# Redesigning an antibody Fv against yeast glutaredoxin-5

The target is mitochondrial monothiol glutaredoxin-5 from Saccharomyces cerevisiae.

Target sequence: LSTEIRKAIEDAIESAPVVLFMKGTPEFPKCGFSRATIGLLGNQGVDPAKFAAYNVLEDPELREGIKEFSEWPTIPQLYVNKEFIGGCDVITSMARSGELADLLEEAQALVPEEEEETKDR

Starting Fv, numbered sequentially along each chain: VH: QVQLVQSGAEVKKPGASVKVSCKASGYDIAQYEMNWMRQAPGQGLEWMGWINLVLDDTKYADKFQGRVTFTLDTSISTAYMELSRLRSDDTAVYYCARGRPRRRSGLDYWGQGTLVTVSS VL: DVVMTQSPLSLPVTLGQPASISCRSSQSLVNKFGVTKLHWYLQKPGQSPQLLIYKVSNRASGVPDRFSGSGSGTDFTLKISRVEAEDVGVYYCMQSLQDPYTFGQGTKLEIK

The predicted pose of the binder on its target:
Amino acid sequence: LSTEIRKAIEDAIESAPVVLFMKGTPEFPKCGFSRATIGLLGNQGVDPAKFAAYNVLEDPELREGIKEFSEWPTIPQLYVNKEFIGGCDVITSMARSGELADLLEEAQALVPEEEEETKDR
Amino acid sequence: QVQLVQSGAEVKKPGASVKVSCKASGYDIAQYEMNWMRQAPGQGLEWMGWINLVLDDTKYADKFQGRVTFTLDTSISTAYMELSRLRSDDTAVYYCARGRPRRRSGLDYWGQGTLVTVSS
Amino acid sequence: DVVMTQSPLSLPVTLGQPASISCRSSQSLVNKFGVTKLHWYLQKPGQSPQLLIYKVSNRASGVPDRFSGSGSGTDFTLKISRVEAEDVGVYYCMQSLQDPYTFGQGTKLEIK
Repeated sequence: LSTEIRKAIEDAIESAPVVLFMKGTPEFPKCGFSRATIGLLGNQGVDPAKFAAYNVLEDPELREGIKEFSEWPTIPQLYVNKEFIGGCDVITSMARSGELADLLEEAQALVPEEEEETKDR
Repeated sequence: QVQLVQSGAEVKKPGASVKVSCKASGYDIAQYEMNWMRQAPGQGLEWMGWINLVLDDTKYADKFQGRVTFTLDTSISTAYMELSRLRSDDTAVYYCARGRPRRRSGLDYWGQGTLVTVSS
Repeated sequence: DVVMTQSPLSLPVTLGQPASISCRSSQSLVNKFGVTKLHWYLQKPGQSPQLLIYKVSNRASGVPDRFSGSGSGTDFTLKISRVEAEDVGVYYCMQSLQDPYTFGQGTKLEIK
């Protein structure tokens, strides 16, 4: 893992409380796993001001570098407060258990529930 | 405002099935977990399970596995609970209730309940 | 299954006085992120349950501030600082840490 790629990954992970490395963009995801992951984060109410996504398809060195950096072989990859959380299957399991919301709330990365309840009413 | 309105009371014979409806208004039923509970006369509350379209998943309490089915019809904002092979000890008031926006954080709105009486 | 045990099961209270209800779980309700999945409901006579408190101490929308919740791990308390006539009913604690969700037996609050 080159010094340049490691620094780029570290800068990306520090750019927001919640960082997703994905195939495509949140608006146009390019694989089913990336689409599912961004959908779950959106459903949890992740605050856009607290979130950054990085499209690995436009950067092959980043794509392979992030797998080496995290020691995780697949995309997408989620980081919260600089800590690697997991890929799509881990994030889905956490959503089912309610732990994804709890993690994101602890990181102060969710839109306040009062605003969501008002919007729903 | 969020509201859950359930179908009316039903009287059934043992061995029959019942399908209770729960019509939601004031929110998008596809975006929230729907839970089902029951309460036998003079007894406490018992959780039957949930359905969650966001997770594309449904869970039933073990005691009801094989007899209960939850479905949603998002076009009419209605949840359904169907319980088959009814027994006299299935006599209870059945409730639907919405899970709070973040999962496993409580049941914030409840339907008014549907009495199902099973008698021979 | 997580067993939820309430005490007392019957609670007669003089109007205007405080009331306290205990709930204990057979195992910790705290997840790995420090969040506790314990909630309180009130079922007024002839009504469906309504959420009072979620995640130990957060009041649901529209719930008066005379209701408060506290506790940790396996031992939880619901307090009413001054009981009013509208508080009559059966109070339930519930855990949602794991399936199946389980309720306490209920505490029936009555005015003396």

Every structure and outcome here is a computed prediction, not a measurement.

## Design 1: light Lys55Tyr

Light Lys55, in CDR-L2, forms a salt bridge with target Glu105. Lys55Tyr vs. the running best, here the starting Fv: predicted to bind far more weakly. No reliable pose emerges, but tyrosine cannot supply the positive charge, which probably matters beside this glutamate.

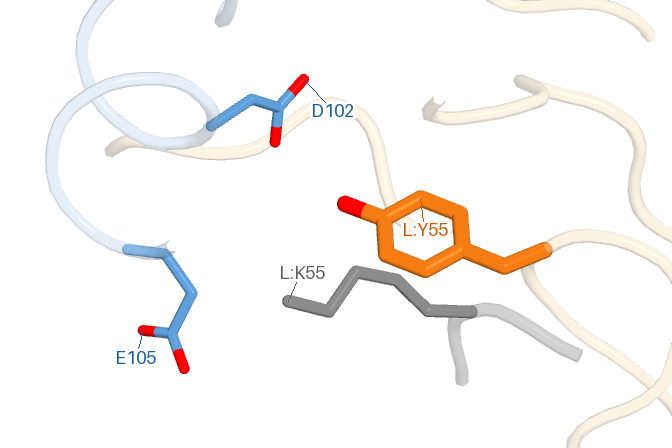
Light Lys55Tyr with target Asp102 and Glu105, showing the old side chain in gray, the new in orange and target residues in blue. In every panel, a dashed line is a polar contact in that particular model; the text counts only contacts that most of the models share.

## Design 2: heavy Tyr32His + Leu55Phe

Heavy Tyr32 hydrogen-bonds to target Asp120, and heavy Leu55 rests against target Ala95 and Arg96. This variant is predicted to bind less strongly than the running best. Its placement is too uncertain to read contacts from, and neither change can be blamed alone.

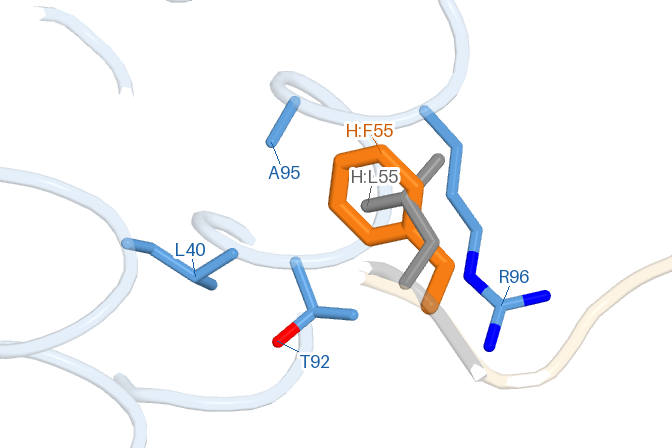
Heavy Leu55Phe with target Leu40, Thr92, Ala95 and Arg96.

## Design 3: light Ser61Glu

Light Ser61, in CDR-L2, only grazes target Arg121. It would seem that Ser61Glu leaves predicted affinity about where it was, and the change is not kept. The glutamate lies near the like-charged target Glu117, perhaps tolerated because it sits at the interface rim.

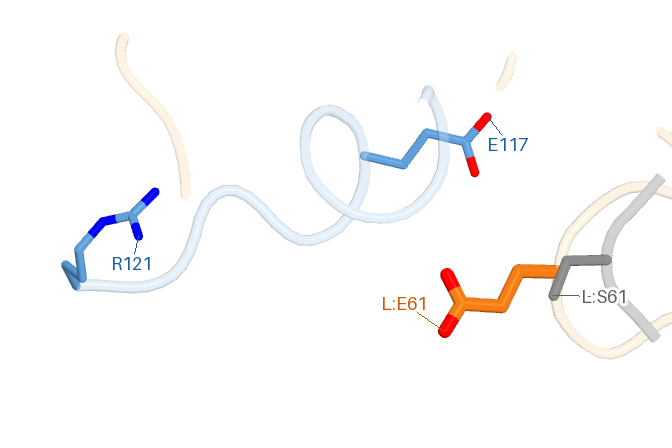
Light Ser61Glu with target Glu117 and Arg121.

## Design 4: heavy Val54Trp + Leu55Gln

In CDR-H2, heavy Val54 touches target Asn43, while heavy Leu55 meets target Ala95 and Arg96. The expectation is that this pair weakens binding greatly. No dependable pose results; tryptophan's bulk or the loss of leucine's nonpolar surface could be responsible.

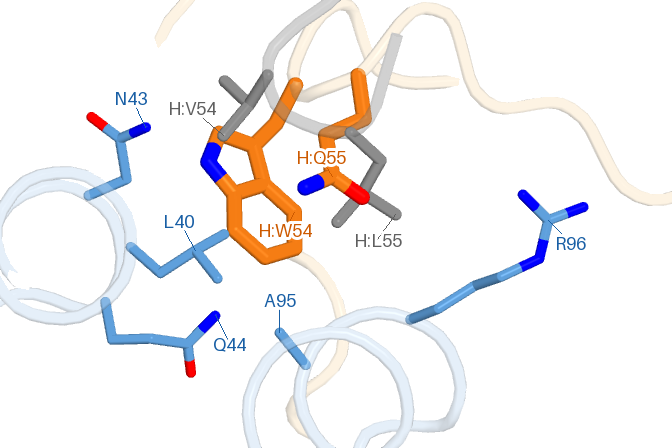
Heavy Val54Trp + Leu55Gln with target Leu40, Asn43, Gln44, Ala95 and Arg96.

## Design 5: heavy Leu55Glu

Heavy Leu55, lying against target Ala95 and Arg96, now changes alone. Leu55Glu vs. the running best: far weaker predicted binding. The pose is unresolved, but this spot seems to prefer leucine's nonpolar packing to an acid, despite the nearby arginine.

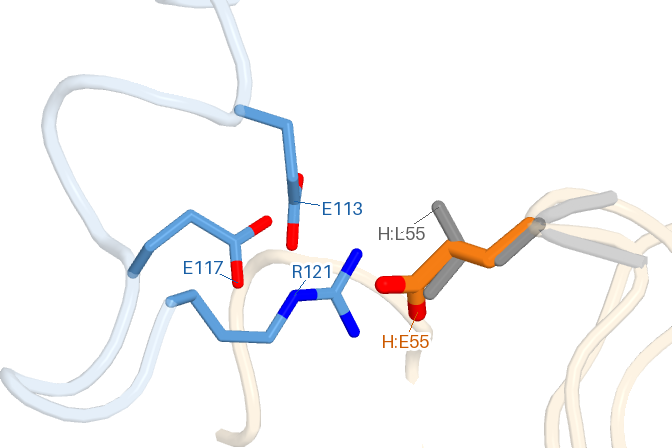
Heavy Leu55Glu, with the old binder laid onto the new pose, and target Glu113, Glu117 and Arg121.

## Design 6: heavy Arg103Asn + light Phe33Gly

Heavy Arg103 hydrogen-bonds to the backbone of target Arg96, and light Phe33 covers target Met94, Glu99, Asp102 and Leu103. The variant is computed to bind less strongly than the running best. It has no trustworthy pose. Removing the ring is a plausible cost, though the two effects cannot be separated.

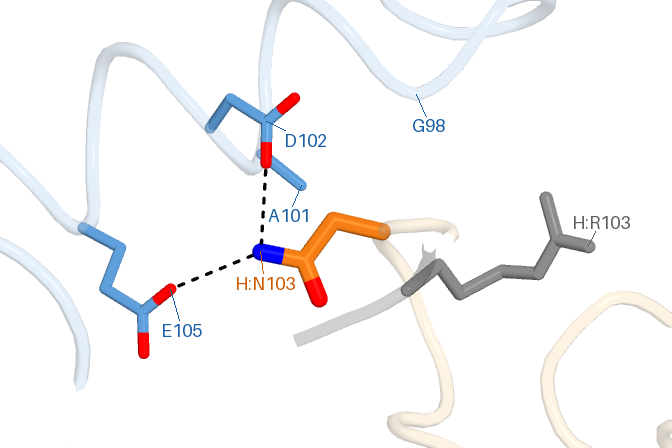
Heavy Arg103Asn, with the old binder laid onto the new pose, and target Gly98, Ala101, Asp102 and Glu105.

## Design 7: heavy Val54Phe + Pro101Lys

Heavy Val54 touches target Asn43, and heavy Pro101, in CDR-H3, just brushes target Glu116. It would seem that the pair leaves predicted affinity higher, and it becomes the running best.

Heavy Phe54 still meets target Asn43. Heavy Lys101 forms salt bridges with target Glu116 and Asp120, hydrogen-bonds to the target Asn43 backbone, and bonds through its own backbone to target Glu113. A long cation probably suits this acidic stretch, although neither change is tested alone.

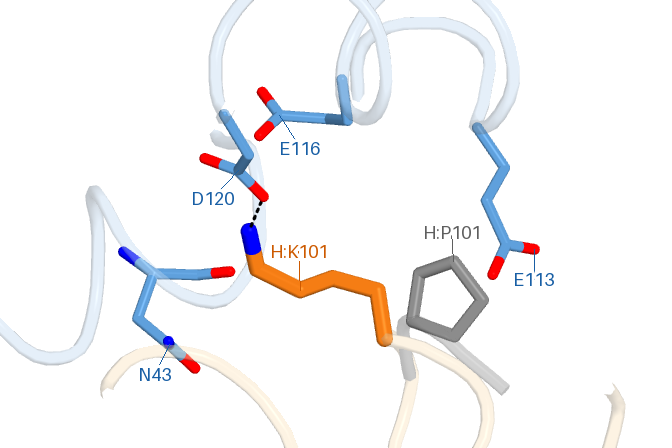
Heavy Pro101Lys with target Asn43, Glu113, Glu116 and Asp120.

## Design 8: light Asn31Arg

Light Asn31, in CDR-L1, hydrogen-bonds to target Asp102. The prediction is that Asn31Arg weakens binding. Arginine trades that bond for a salt bridge with target Glu99, and CDR-H3 loses bonds to the target backbone at Ala95 and Ser97. The longer side chain may disturb the local fit.

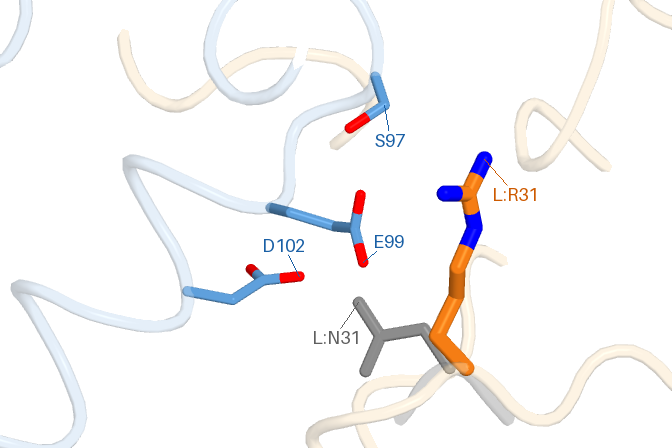
Light Asn31Arg with target Ser97, Glu99 and Asp102.

## Design 9: heavy Arg103Met + Arg104Gly

Both heavy arginines hydrogen-bond to the target backbone, Arg103 at Ala95 and Arg96, and Arg104 at Arg96 and Ser97. The pair vs. the running best: roughly equivalent in predicted binding, and not kept. Methionine leans on target Ala95, while glycine makes no lasting contact. Either those bonds matter little or gains offset their loss.

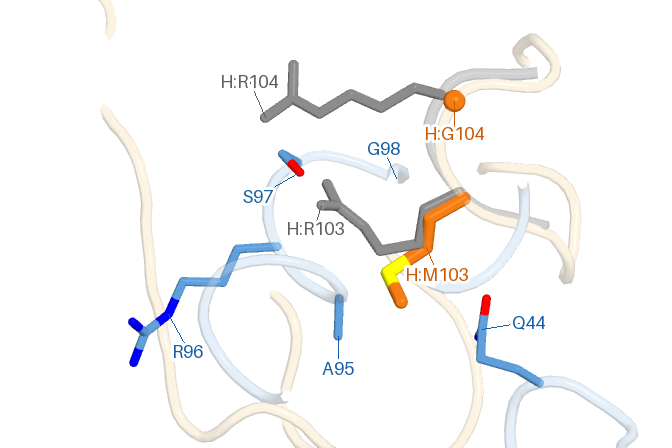
Heavy Arg103Met + Arg104Gly with target Gln44, Ala95, Arg96, Ser97 and Gly98.

## Design 10: heavy Asp57Gln

Heavy Asp57, in CDR-H2, lies against target Arg96 in a salt bridge. The variant is modelled as binding far less strongly than the running best. Glutamine hydrogen-bonds to that arginine without pairing its charge, and heavy Leu55 loses its hold on target Ala95 and Arg96. Both losses may contribute.

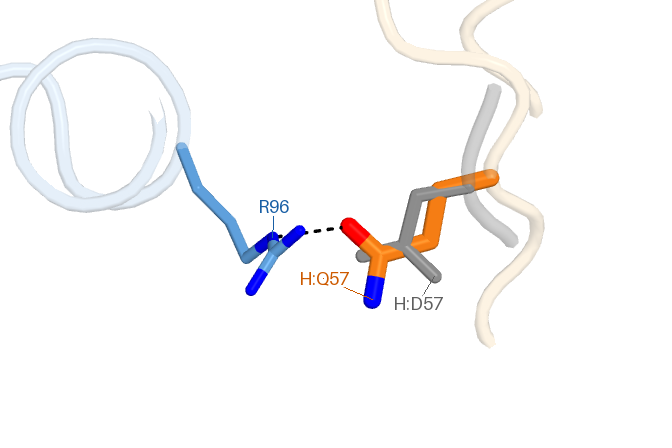
Heavy Asp57Gln with target Arg96.

## Design 11: heavy Trp50Glu

Heavy Trp50, in CDR-H2, has no consistent target contact. It would seem that Trp50Glu leaves computed affinity about where it was, so tryptophan stays. Glutamate also fails to engage the target. The salt bridge from heavy Asp57 to target Arg96 disappears here too, suggesting that its loss alone does not explain Design 10.

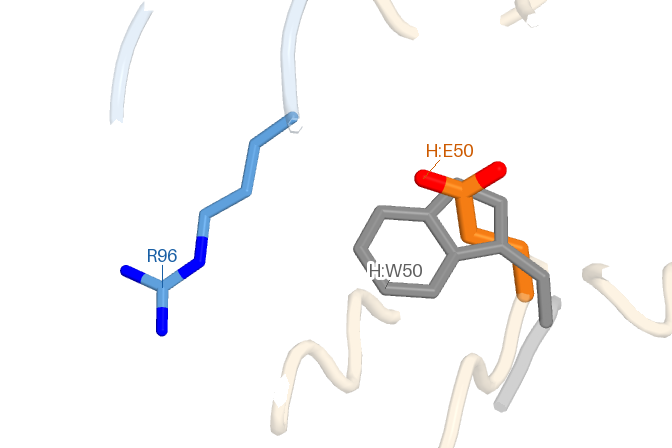
Heavy Trp50Glu with target Arg96.

## Design 12: heavy Arg102Leu + light Phe33His

Heavy Arg102 lies along target Ala101, Leu110 and Glu113 and hydrogen-bonds to the target Val111 backbone. Light Phe33 covers target Met94, Glu99, Asp102 and Leu103. The expectation is that the pair weakens binding sharply.

Leucine retains only target Ala101 and Leu110, while histidine loses target Met94 and hydrogen-bonds to target Glu106. Arginine's reach and backbone bond may be missed, but its share is not isolated.

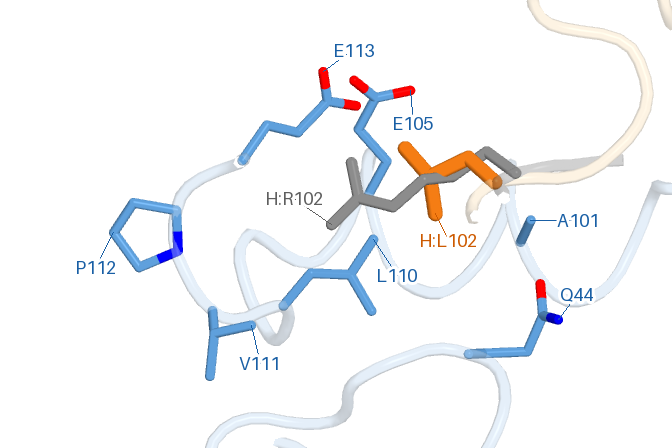
Heavy Arg102Leu with target residues including Ala101, Leu110, Val111 and Glu113.

## Design 13: light Asn31His

Histidine replaces light Asn31, the hydrogen-bond partner of target Asp102. Asn31His vs. the running best: predicted weaker. The ring preserves that bond and adds contact with target Gly98 and Glu99, but heavy-chain contacts with target Ala95 are lost. Size may therefore matter alongside hydrogen bonding.

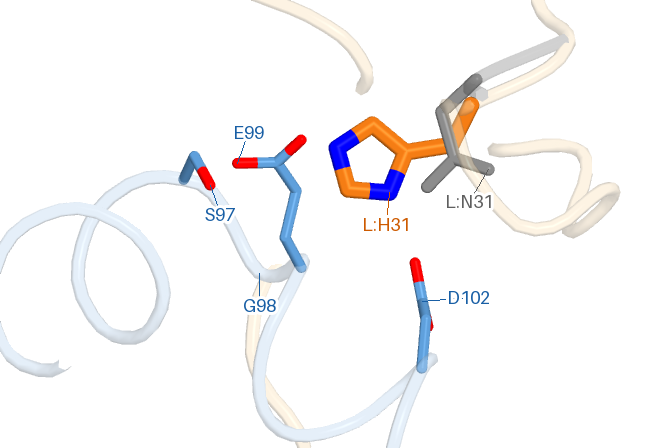
Light Asn31His with target Ser97, Gly98, Glu99 and Asp102.

## Design 14: light Asn31Lys

Light Asn31, still bonded to target Asp102, now becomes lysine. This variant is predicted to bind less strongly than the running best. Lysine gives up the bond and scarcely reaches target Glu99. All three larger replacements fall short, suggesting that a compact amide fits better.

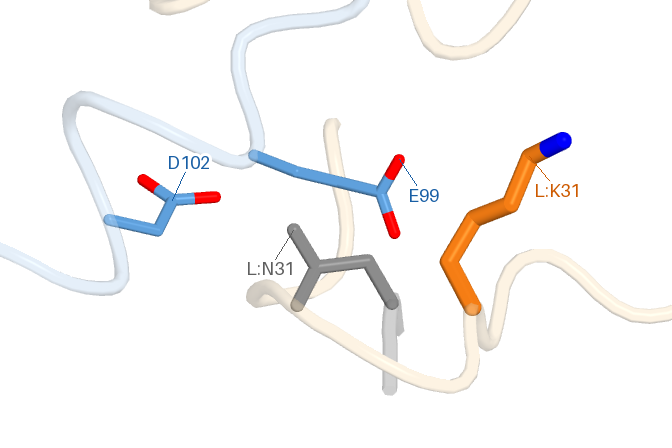
Light Asn31Lys with target Glu99 and Asp102.

## Design 15: heavy Phe54Ser + light Lys32Asn

Heavy Phe54 rests on target Asn43, and light Lys32 on target Glu99. It would seem that the pair leaves predicted affinity lower. Both new residues add hydrogen bonds to those same partners, while light Phe33 loses contact with target Asp102. The contacts do not clearly explain the decline.

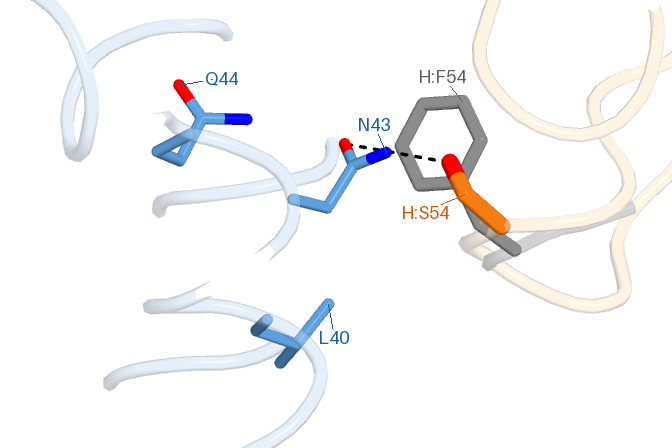
Heavy Phe54Ser with target Leu40, Asn43 and Gln44.

## Design 16: light Phe33Arg

Light Phe33, in CDR-L1, covers target Met94, Glu99, Asp102 and Leu103. The prediction is that Phe33Arg strengthens binding, and it joins the running best. Arginine keeps all those partners except Met94 and adds a salt bridge with target Glu106. Its long side chain probably replaces much of the ring's packing while complementing an acidic helix.

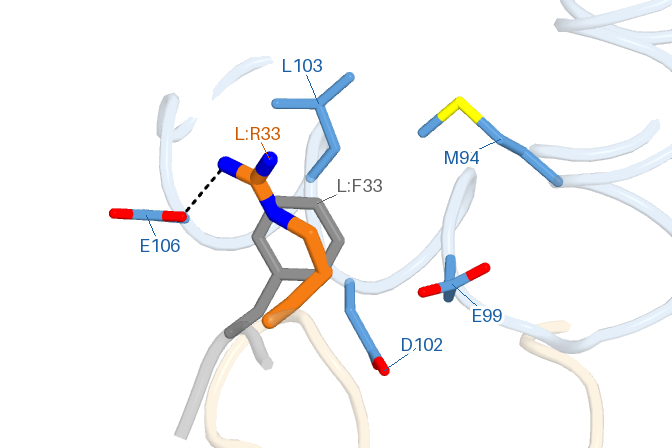
Light Phe33Arg with target Met94, Glu99, Asp102, Leu103 and Glu106.

## Design 17: heavy Arg103Met

Heavy Arg103 now hydrogen-bonds only to the backbone of target Arg96. Arg103Met vs. the running best: predicted stronger, and carried forward. Methionine lightly brushes target Gln44, Ala95, Arg96, Gly98 and Ala101, and heavy Arg104 settles against target Gly98.

Removing a positive charge near target Arg96 may help. Design 9 also removes heavy Arg104 and lacks light Arg33, either of which could explain its flat result.

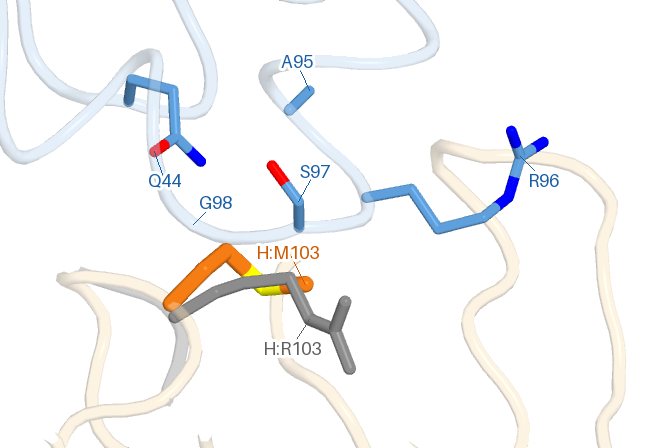
Heavy Arg103Met with target Gln44, Ala95, Arg96, Ser97 and Gly98.

## Design 18: heavy Asp28Lys + Phe54Gln

Heavy Asp28, in CDR-H1, skims target Asp120, and heavy Phe54 rests on target Asn43. The variant is computed to bind about as strongly as the running best and is not kept. Lysine only grazes target Asp120 and Arg121. Glutamine touches and hydrogen-bonds to target Asn43, so a ring may be unnecessary there.

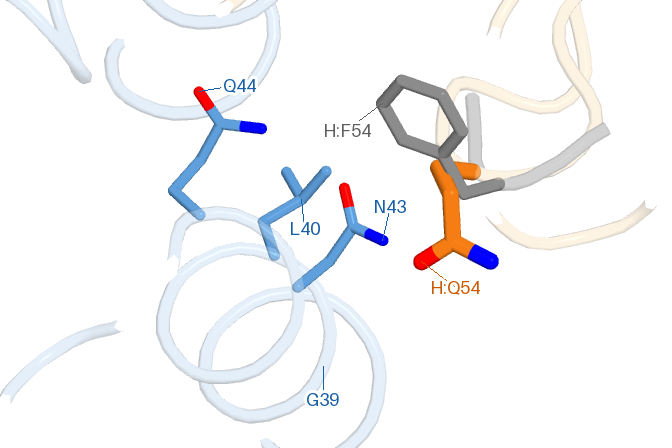
Heavy Phe54Gln with target Gly39, Leu40, Asn43 and Gln44.

## The overall best

Design 17 carries heavy Val54Phe + Pro101Lys + Arg103Met and light Phe33Arg, and is predicted to bind far more strongly than the starting Fv.

Final sequence: VH: QVQLVQSGAEVKKPGASVKVSCKASGYDIAQYEMNWMRQAPGQGLEWMGWINLFLDDTKYADKFQGRVTFTLDTSISTAYMELSRLRSDDTAVYYCARGRKRMRSGLDYWGQGTLVTVSS VL: DVVMTQSPLSLPVTLGQPASISCRSSQSLVNKRGVTKLHWYLQKPGQSPQLLIYKVSNRASGVPDRFSGSGSGTDFTLKISRVEAEDVGVYYCMQSLQDPYTFGQGTKLEIK

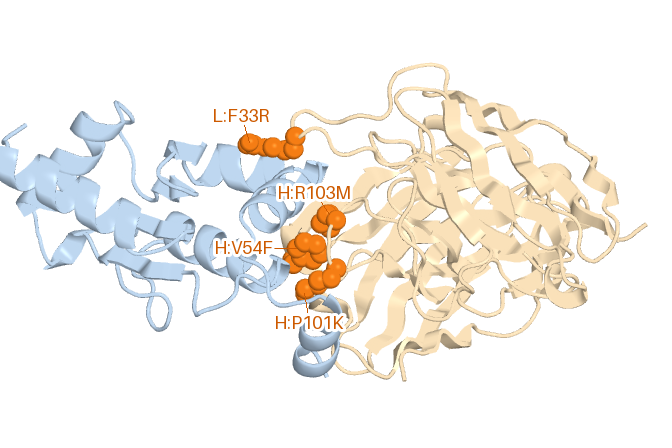
The final complex, with the target pale blue, the binder pale orange and side chains that differ from the start as orange spheres.

## What this target wants

The predictions favor well-placed positive side chains along the target's acidic helices. Light Lys37 and Lys55 pair with target Asp102 and Glu105, while heavy Arg98, Arg100 and Lys101 pair with target Glu117, Glu113 and Asp120, respectively. Heavy Arg102 combines packing with a bond to the target Val111 backbone. Light Arg33 lies against target Asp102 and Leu103, though its bridge to Glu106 is not seen in the final model.

Around target Arg96, the predictions favor nonpolar heavy Leu55, acidic heavy Asp57 and uncharged heavy Met103. Heavy position 54, facing target Asn43, appears more permissive, whereas light position 31 does best as a compact asparagine.

They argue against enlarging light Asn31, neutralizing light Lys55 or heavy Asp57, and putting an acid at heavy position 55. A new salt bridge or hydrogen bond does not guarantee better predicted binding, especially when neighboring contacts are lost.